Q: The target is the 4Fe-4S dicluster domain protein from Archaea, and its sequence is: MVTGVDDVGLENCIYCGACFRYCSLNAYKELDGMELKALVAAVARIARRGFRPEKDMQVKELLDRCTLQGDCDRVCPAMVRPFLRNKAAKKKIEEAGVCD
The binder is a nanobody (VHH), which serves as the first template: QVQLAESGGGLVQAGGSLRLSCAASGRSESLYARGWFRQAPGKERDFVAGITSYPDESYYADSVKGRFTITRDNYKNTLYLQMDSLKPEDTAVYYCKGGYYDSTIRSFLYVWGQGTLVTVSS

Predicted complex (target, then binder):
């Protein structure tokens, strides 16, 4: 049995944006490299530190496009489990009570 | 179920070169991603280089760009790291990491090799 969670974690993310750029649903195809990098950073922060409604609503709108398909893990060069990052960030948003 | 074994580490003078190898065995056909990490004394394990398949792209930490090249040989199921223009700050234990999907538990898992020491003397 190998552990189900990567012990290197999100701290080894290189913010390349591949997890969103190559989303199998093409949900983020209009975002450029800098926008993808910023999105990765913002989602990771929400996953670790929580959702800030006064600052993070645009990030929530972008993250809402993610349907948790899981293919993002396959394209991650650092293997930091972007699926788990997105899932954790969605949970933090739900805990903050922002439901639209 | 998947094992990774690094080799090729050693002692080298600054400015020199080494090539690391990472051989995969066991259920290695299930690997989706592979990469190299390193851990210097007293530091955390940091990303060095990784390679993807869809698209086929290589990614590098800023500190090694232009000096290191990651490649793979799918026939030998082996990942390589060519390290050129080595510096003393490249001294670390280098680890191979592989990602695979386990259909039994329906989860992505990762496996590490045992590490190979690279020492770069000034």
């Amino acid at each position: 049995m190998v552990t189900g969670v990567d012990d290197v974690g999100l701290e080894n993310c290189i913010y390349c944006g591949a997890c969103f750029r190559y989303c199998s649903l093409n949900a983020y195809k209009e975002l450029d490299g800098m926008e993808l990098k910023a999105l990765v950073a913002a989602v990771a922060r929400i996953a670790r530190r929580g959702f800030r409604p006064e600052k993070d609503m645009q990030v929530k709108e972008l993250l809402d496009r993610c349907t948790l398909q899981g293919d993002c893990d396959r394209v991650c060069p650092a293997m930091v489990r972007p699926f788990l990052r997105n899932k954790a960030a969605k949970k933090k948003i739900e805990e903050a009570g922002v439901c639209d | 179920q998947v094992q990774l074994a690094e080799s090729g580490g050693g002692l080298v003078q600054a400015g020199g070169s080494l090539r690391l190898s990472c051989a995969a065995s066991g259920r290695s056909e299930s690997l989706y991603a592979r990469g190299w990490f390193r851990q210097a004394p007293g530091k955390e394990r940091d990303f060095v280089a990784g390679i993807t398949s869809y698209p086929d792209e290589s990614y590098y930490a800023d500190s090694v760009k232009g000096r290191f090249t990651i490649t793979r040989d799918n026939y030998k199921n082996t990942l390589y790291l060519q390290m050129d223009s080595l510096k003393p700050e490249d001294t670390a234990v280098y680890y191979c990491k592989g990602g695979y999907y386990d259909s039994t538990i329906r989860s992505f898992l990762y496996v590490w090799g045992q590490g190979t020491l690279v020492t770069v003397s000034s």
Residues are counted straight along each chain. All structures and binding effects discussed here are computational predictions, not measurements. Is it true that isoleucine in place of Ala33 together with valine in place of Glu57 would leave predicted binding to the target unaffected? In the template, Ala33 in CDR1 touches the target's Met79, while Glu57 in CDR2 hydrogen-bonds to the target's Tyr22 and lies against it.

A: No, binding is predicted to drop, and by a large margin. The model no longer places either new side chain reliably, so there are no new contacts to read. One plausible factor is that valine's side chain cannot form the hydrogen bond that Glu57 gives Tyr22, but the two replacements are not separated. The template stays as it was.

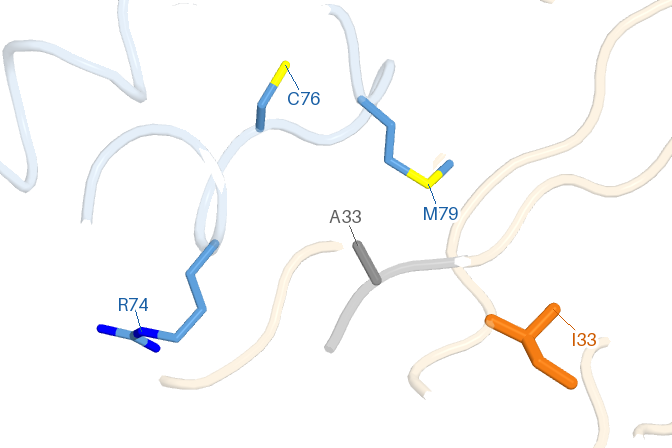
Isoleucine (orange) in place of Ala33 (gray), laid onto the earlier design's pose, with the target's Arg74, Cys76 and Met79 in blue. These views use one predicted model apiece and draw its polar contacts as dashes; the text goes by what most predictions agree on, which may be fewer bonds.

Q: What happens to predicted binding if we go with aspartate in place of Tyr32 and methionine in place of Phe108? Tyr32, in CDR1, rests against the target's Arg74; Phe108, in CDR3, rests against its Asp73.

A: It improves greatly, according to the predictions. Asp32 keeps the contact with Arg74 and adds a salt bridge to it, while Met108 reaches both Asp73 and Arg74. The binder's Tyr101 also comes to lie against Arg74. A negative side chain facing a positive one probably helps, though the pair cannot be credited separately. Both replacements carry forward into the template.

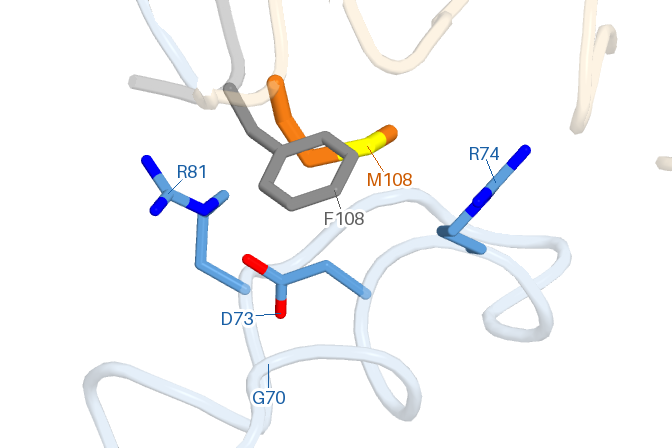
Methionine in place of Phe108, with the target's Gly70, Asp73, Arg74 and Arg81.

Q: Is the pair of serine in place of Asp32 and serine in place of Asp56 expected to be deleterious to binding of the target? Asp32 now holds the salt bridge to the target's Arg74. Asp56, in CDR2, has no lasting contact with the target.

A: Yes, strongly deleterious by prediction. Neither serine makes a steady contact, and the whole binder settles differently. In the new pose the side chain of the binder's Arg34 hydrogen-bonds to the backbone of the target's Arg74 and Cys76 and also meets Met79, but Ala33 loses Met79 and Phe47 loses Pro77. Serine carries no charge to pair with Arg74, which likely contributes. The template is unchanged.

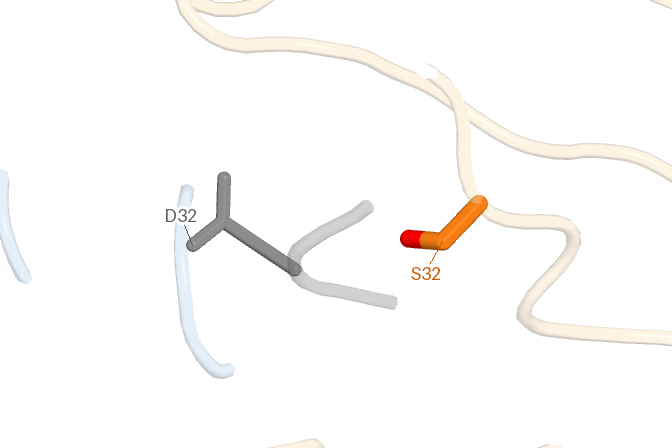
Serine in place of Asp32, with the old binder laid onto the new pose; no target residue is close enough to be drawn.

Q: Imagine a version of this binder that differs from the template only by isoleucine in place of Arg34 and arginine in place of Tyr54. How would its predicted affinity for the target compare? Arg34, in CDR1, only grazes the target's Met79, and Tyr54, in CDR2, only grazes its Val75.

A: Higher affinity than the template, by a clear margin in the predictions. Ile34 still makes only a glancing contact with Met79. Arg54 ends up near the target's Arg74, and two positive charges close together would not normally be expected to help. The contacts therefore don't explain the gain, nor do they show which replacement supplies it. Both are kept.

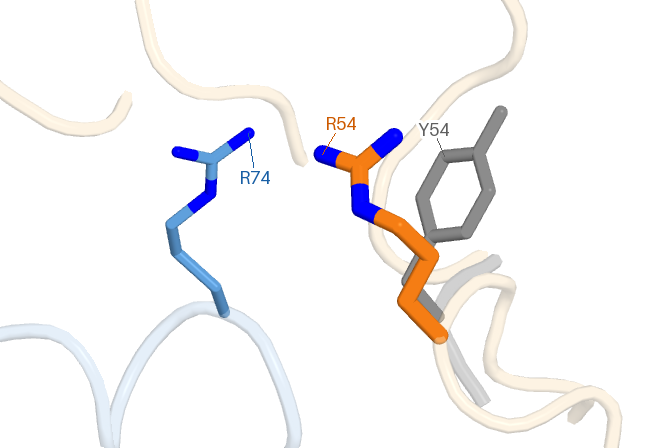
Arginine in place of Tyr54, with the target's Arg74.

Q: How is the modelled interaction between binder and target altered by lysine in place of Asp32 plus isoleucine in place of Ala33? Asp32 forms the salt bridge with the target's Arg74, and its neighbour Ala33 touches Met79.

A: The interaction is predicted to be greatly diminished. Lys32 scarcely meets Arg74, whereas Ile33 gains ground, touching Arg74, Val75 and Met79. The likeliest reason is charge: lysine puts a positive group where a negative one had paired with arginine. Ile33's additional contacts do not make up for it, and its own effect remains unseparated. The template stands.

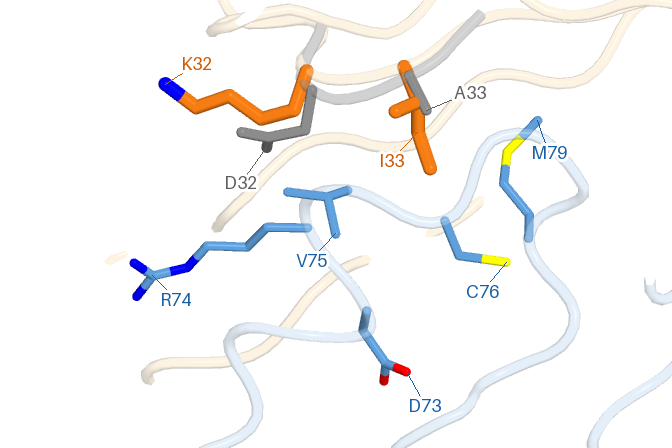
Lysine in place of Asp32 and isoleucine in place of Ala33, with the target's Asp73, Arg74, Val75, Cys76 and Met79.

Q: Is it true that isoleucine in place of Lys97 and isoleucine in place of Gly98 would leave predicted binding unaffected? Both positions open CDR3. Lys97 lies along the target's Met79, and Gly98 just reaches the same residue.

A: No, binding is expected to drop, though not drastically. Ile97 still lies against Met79 and Ile98 still just reaches it. Nearby, the binder's Phe37 gains contact with the target's Asn12 while Phe47 loses it. With contacts so similar, the loss isn't explained by them; the missing lysine charge is one possibility. Neither replacement is adopted.

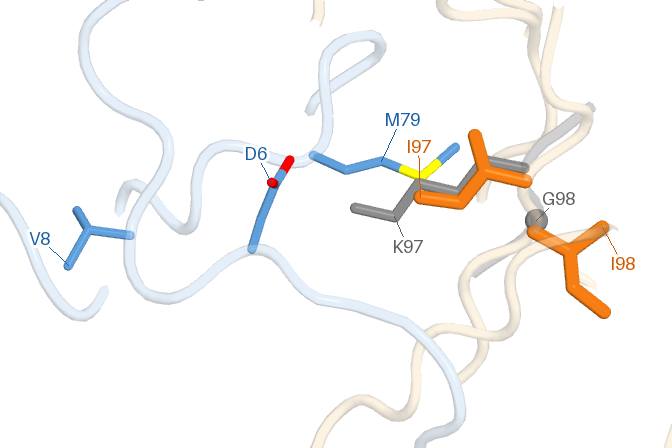
Isoleucine in place of Lys97 and of Gly98, with the target's Asp6, Val8 and Met79.

Q: What happens to predicted binding if we go with isoleucine in place of Thr52? This CDR2 residue sits against the target's Val75 and Pro77.

A: It improves plainly in the predictions. Ile52 keeps Val75 and Pro77 and adds the target's Tyr22. Its larger, fully nonpolar side chain probably suits these neighbours better than threonine's hydroxyl-bearing one. As the only replacement in this design, it accounts for the gain by itself, and it joins the template.

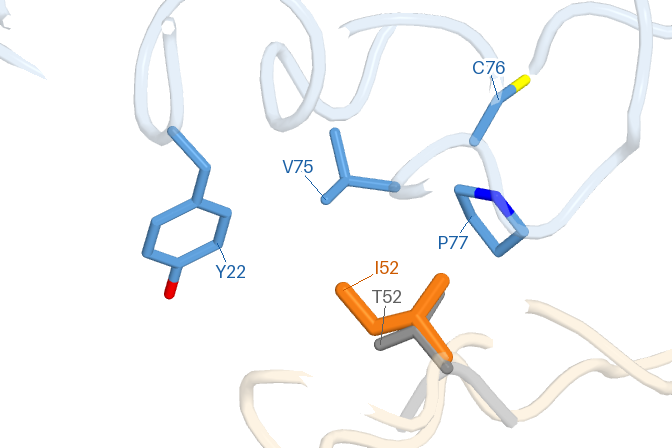
Isoleucine in place of Thr52, with the target's Tyr22, Val75, Cys76 and Pro77.

Q: Is glutamate in place of Asp32, combined with phenylalanine in place of Met108, predicted to be deleterious to binding of the target? Asp32 both pairs with and rests against the target's Arg74; Met108 touches Asp73 and Arg74.

A: Yes, severely deleterious by prediction. Glu32 retains the salt bridge but not the closer packing against Arg74. Phe108 keeps both of Met108's contacts, and Ile52 loses Tyr22. Glutamate has the same charge but a longer side chain, so length may matter at position 32, though Phe108 could equally share the blame. The template keeps Asp32 and Met108.

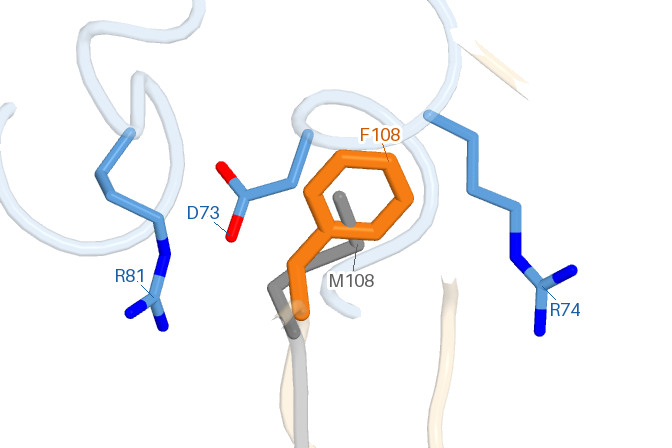
Phenylalanine in place of Met108, with the target's Asp73, Arg74 and Arg81.

Q: Imagine a version of this binder that differs from the template only by tyrosine in place of Gly50 and tryptophan in place of Ile52. How would its predicted affinity compare? Gly50, at the start of CDR2, just brushes the target's Pro77, while Ile52 contacts Tyr22, Val75 and Pro77.

A: Far lower affinity than the template, in the predictions. Neither aromatic side chain is placed with any confidence, so no replacement contacts can be described. Two much bulkier groups at a close-fitting spot may simply be too large, but which one does more harm is unknown. The template is retained.

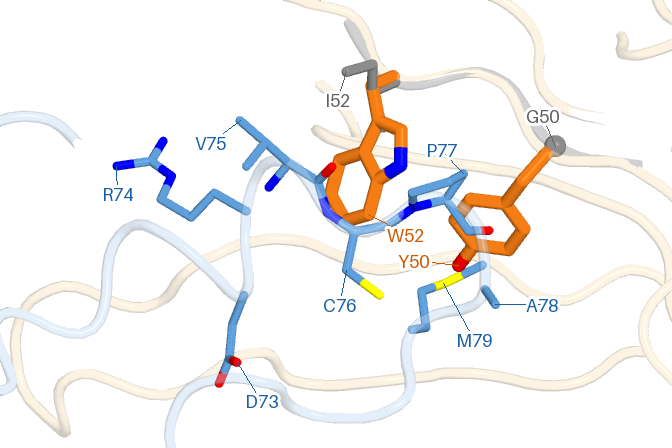
Tryptophan in place of Ile52 and tyrosine in place of Gly50, laid onto the earlier design's pose, with the target's Asp73, Arg74, Val75, Cys76, Pro77, Ala78 and Met79.

Q: How would tyrosine in place of Arg54 together with alanine in place of Glu57 alter the modelled interaction? Arg54 sits near the target's like-charged Arg74, and Glu57 hydrogen-bonds to and rests against Tyr22.

A: The interaction is predicted to be diminished, to a moderate degree. Tyr54 only skims the target's Val75, and Ala57 has no lasting contact. Alanine's small nonpolar side chain cannot replace glutamate's hydrogen bond, a likely part of the loss, although the change at position 54 may contribute too. Arg54 and Glu57 stay.

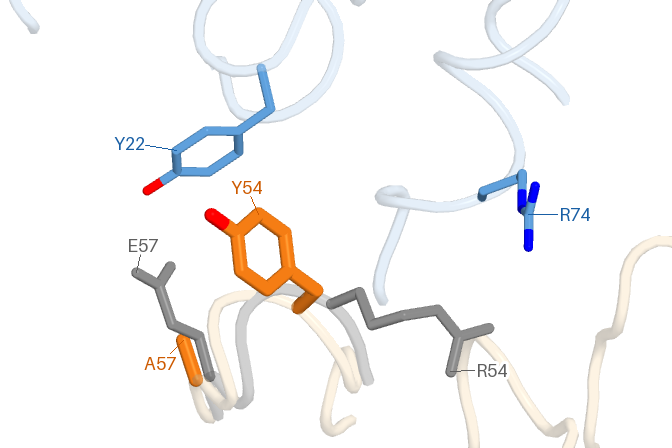
Tyrosine in place of Arg54 and alanine in place of Glu57, with the target's Tyr22 and Arg74.

Q: Is it true that asparagine in place of Gly50 and asparagine in place of Tyr59 would leave predicted binding unaffected? Gly50 brushes the target's Pro77; Tyr59, at the far end of CDR2, lies against Ile14, Cys16 and Pro77.

A: No, binding is predicted to drop sharply. The model gives no dependable position for either asparagine. Asparagine is smaller than tyrosine, polar and without an aromatic ring, so it probably cannot cover the same mostly nonpolar patch. The added side chain at position 50 may also hurt. The template is unaltered.

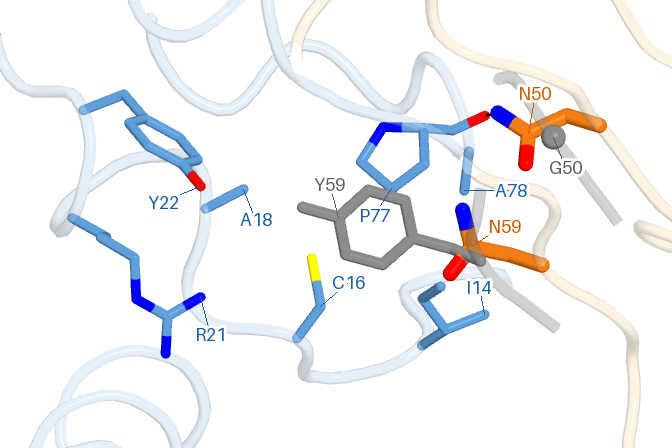
Asparagine in place of Tyr59 and of Gly50, with the target's Ile14, Cys16, Ala18, Arg21, Tyr22, Pro77 and Ala78.

Q: What happens to predicted binding if we go with leucine in place of Lys97 and glutamate in place of Tyr101? Both are in CDR3: Lys97 rests against the target's Met79, and Tyr101 against its Arg74.

A: Binding gets much weaker in the predictions. Leu97 finds no steady partner, and Glu101 forms a salt bridge with a different target residue, Lys29. The binder shifts as a whole, and Asp32 loses its salt bridge to Arg74. The new charge may draw the loop towards Lys29 at the expense of the old arrangement, but the pair is not separated. Neither replacement is kept.

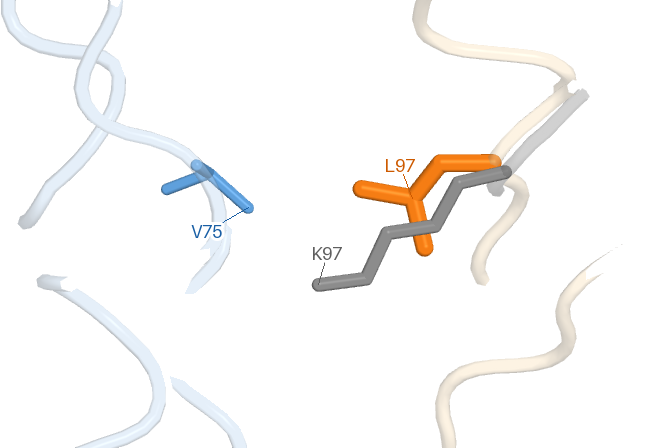
Leucine in place of Lys97, with the old binder laid onto the new pose and the target's Val75 drawn.

Q: Is tryptophan in place of Tyr110 expected to be deleterious to binding of the target? Tyr110, late in CDR3, contacts the target's Met79 and Arg81.

A: No, it is neutral by prediction. Trp110 keeps both contacts and adds Gly4 and Asp73. Elsewhere, the binder's Phe37 and Trp112 reach the target's Val8, and Val111 reaches Val2. Tryptophan is also large and aromatic, which may be why it is tolerated, yet the additional contacts bring no predicted gain. Tyr110 remains in the template.

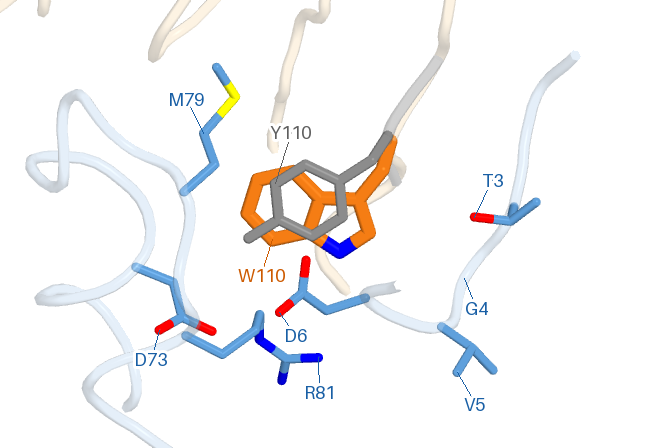
Tryptophan in place of Tyr110, with the target's Thr3, Gly4, Val5, Asp6, Asp73, Met79 and Arg81.

Q: Imagine a version that differs from the template only by serine in place of Asp32, the residue paired with the target's Arg74. How would its predicted affinity compare?

A: Lower affinity than the template, by a clear but not extreme margin in the predictions. Ser32 still touches Arg74, and its side chain hydrogen-bonds to that residue's backbone. Arg54 no longer sits close to Arg74. Serine is uncharged, so the lost salt bridge is the likely reason, and here the change at position 32 stands alone. Asp32 stays.

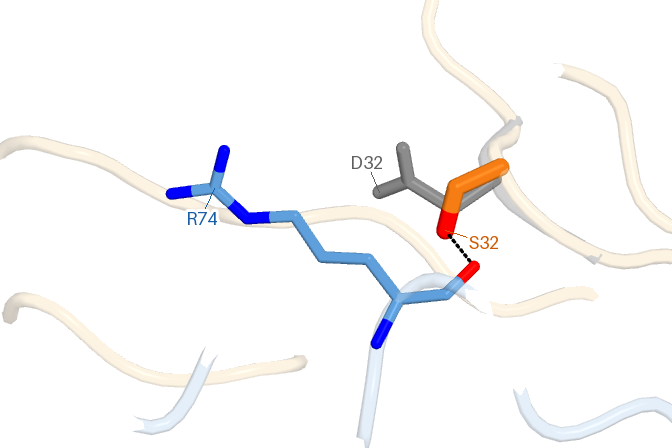
Serine in place of Asp32, with the target's Arg74.

Q: How would valine in place of Pro55 along with valine in place of Lys97 alter the modelled interaction? Pro55, in CDR2, rests against the target's Tyr22, and Lys97 against its Met79.

A: The interaction is predicted to be diminished, moderately. Both valines keep their predecessors' contacts, but around them Ala33 loses Met79, Ile52 loses Tyr22, and Arg54 moves away from Arg74. The weakening seems to lie in these neighbours rather than at the replaced positions, and the contacts don't say which valine causes it. The template is kept.

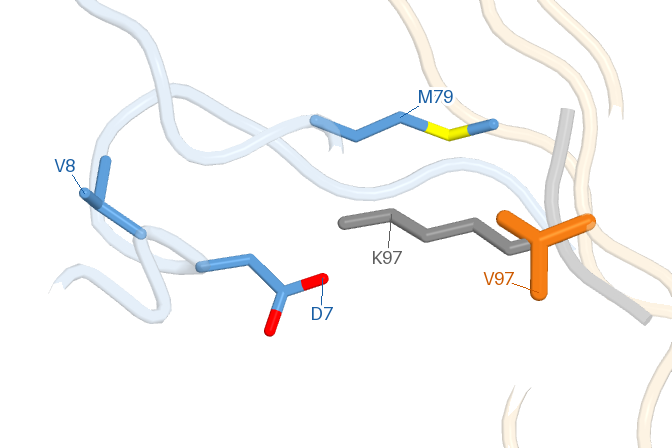
Valine in place of Lys97, with the target's Asp7, Val8 and Met79.

Q: Is it true that tyrosine in place of Leu109 would leave predicted binding to the target unaffected? Leu109, in CDR3, touches the target's Thr3.

A: Yes, essentially unaffected in the predictions. Tyr109 makes no steady contact, so even the touch on Thr3 is lost without a noticeable penalty. That contact probably contributes little. With no gain to carry forward, Leu109 remains.

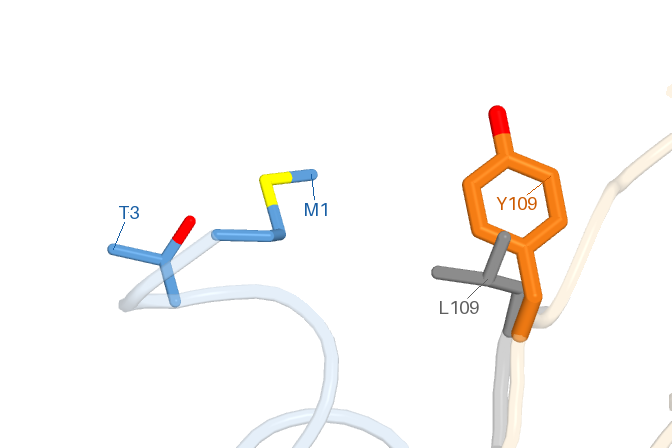
Tyrosine in place of Leu109, with the target's Met1 and Thr3.

Q: What happens to predicted binding if we go with arginine in place of Gly50 and lysine in place of Tyr59? Gly50 brushes the target's Pro77, and Tyr59 covers Ile14, Cys16 and Pro77.

A: Binding gets far weaker, by prediction. Neither new side chain has a trustworthy placement. Lysine swaps an aromatic ring for a flexible charged chain, a poor match for mostly nonpolar neighbours, while arginine adds bulk and charge where there was no side chain. Their shares cannot be told apart. The template stands.

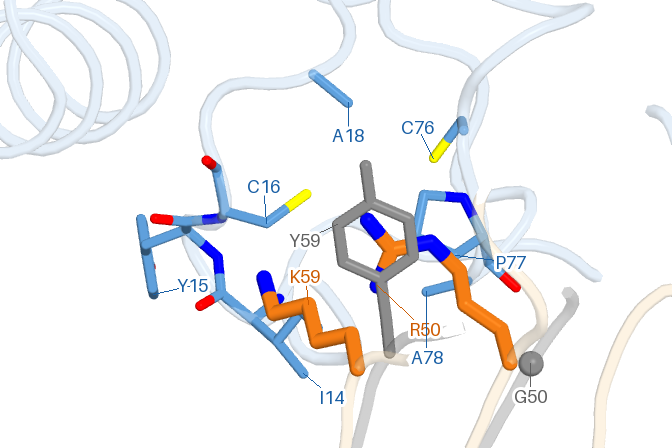
Lysine in place of Tyr59 and arginine in place of Gly50, laid onto the earlier design's pose, with the target's Ile14, Tyr15, Cys16, Ala18, Cys76, Pro77 and Ala78.

Q: Is leucine in place of Pro55 predicted to be deleterious to binding of the target? Pro55 lies against the target's Tyr22.

A: Yes, moderately deleterious by prediction. Leu55 keeps Tyr22 and adds Val75, but Ile52 and Glu57 both lose their packing against Tyr22, and Arg54 leaves Arg74's vicinity. Leucine's larger side chain may crowd its neighbours around that tyrosine. This replacement acts alone, so the loss belongs to it. Pro55 stays.

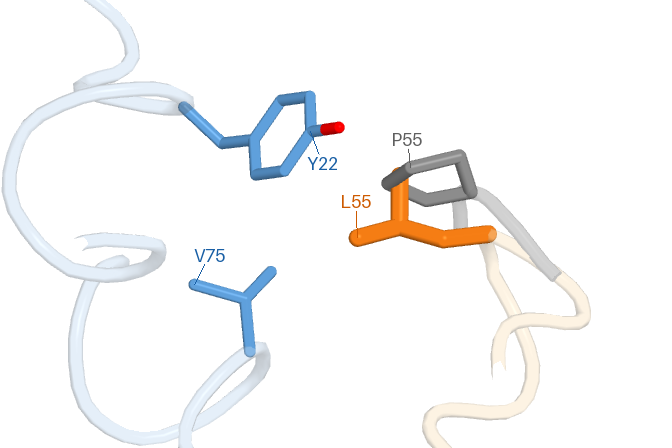
Leucine in place of Pro55, with the target's Tyr22 and Val75.

Q: Which design is the overall best, then?

A: The standing template, predicted to bind far better than the starting nanobody. It carries Asp32, Ile34, Ile52, Arg54 and Met108, and its sequence is: QVQLAESGGGLVQAGGSLRLSCAASGRSESLDAIGWFRQAPGKERDFVAGIISRPDESYYADSVKGRFTITRDNYKNTLYLQMDSLKPEDTAVYYCKGGYYDSTIRSMLYVWGQGTLVTVSS

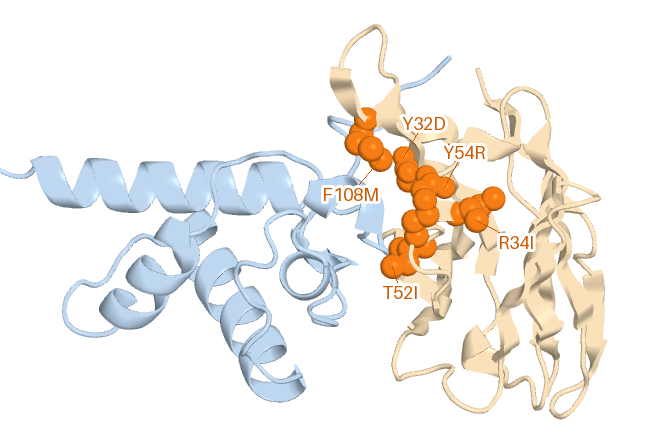
The whole final complex, target pale blue and binder pale orange, with the side chains that differ from the start as orange spheres.

Q: What does this target want from a binder?

A: The predictions favor a negative side chain facing the target's Arg74, with aspartate at position 32 the best tried. Serine alone there is weaker, and lysine and glutamate fare badly in pairs. They also favor a compact nonpolar residue at 52, where isoleucine alone helps beside Tyr22, Val75 and Pro77.

Around Tyr22, keep Pro55, since leucine alone weakens binding, and preferably Glu57, whose losses came only in pairs. Tyr59 appears to need its aromatic ring over Ile14, Cys16 and Pro77, and Gly50 its lack of a side chain, though these two were never fully isolated from other changes. Small Ala33 and positively charged Lys97, both against Met79, also look worth keeping, with the same doubt. Met108 arrived with Asp32, and Ile34 with Arg54, so their separate worth is open.

Positions 109 and 110 are more forgiving, at least of tyrosine and tryptophan respectively. Above all, avoid positive charge at position 32 and bulk crowded into the middle of CDR2, and don't count contacts alone: several replacements gain some and are still predicted to bind no better, or worse.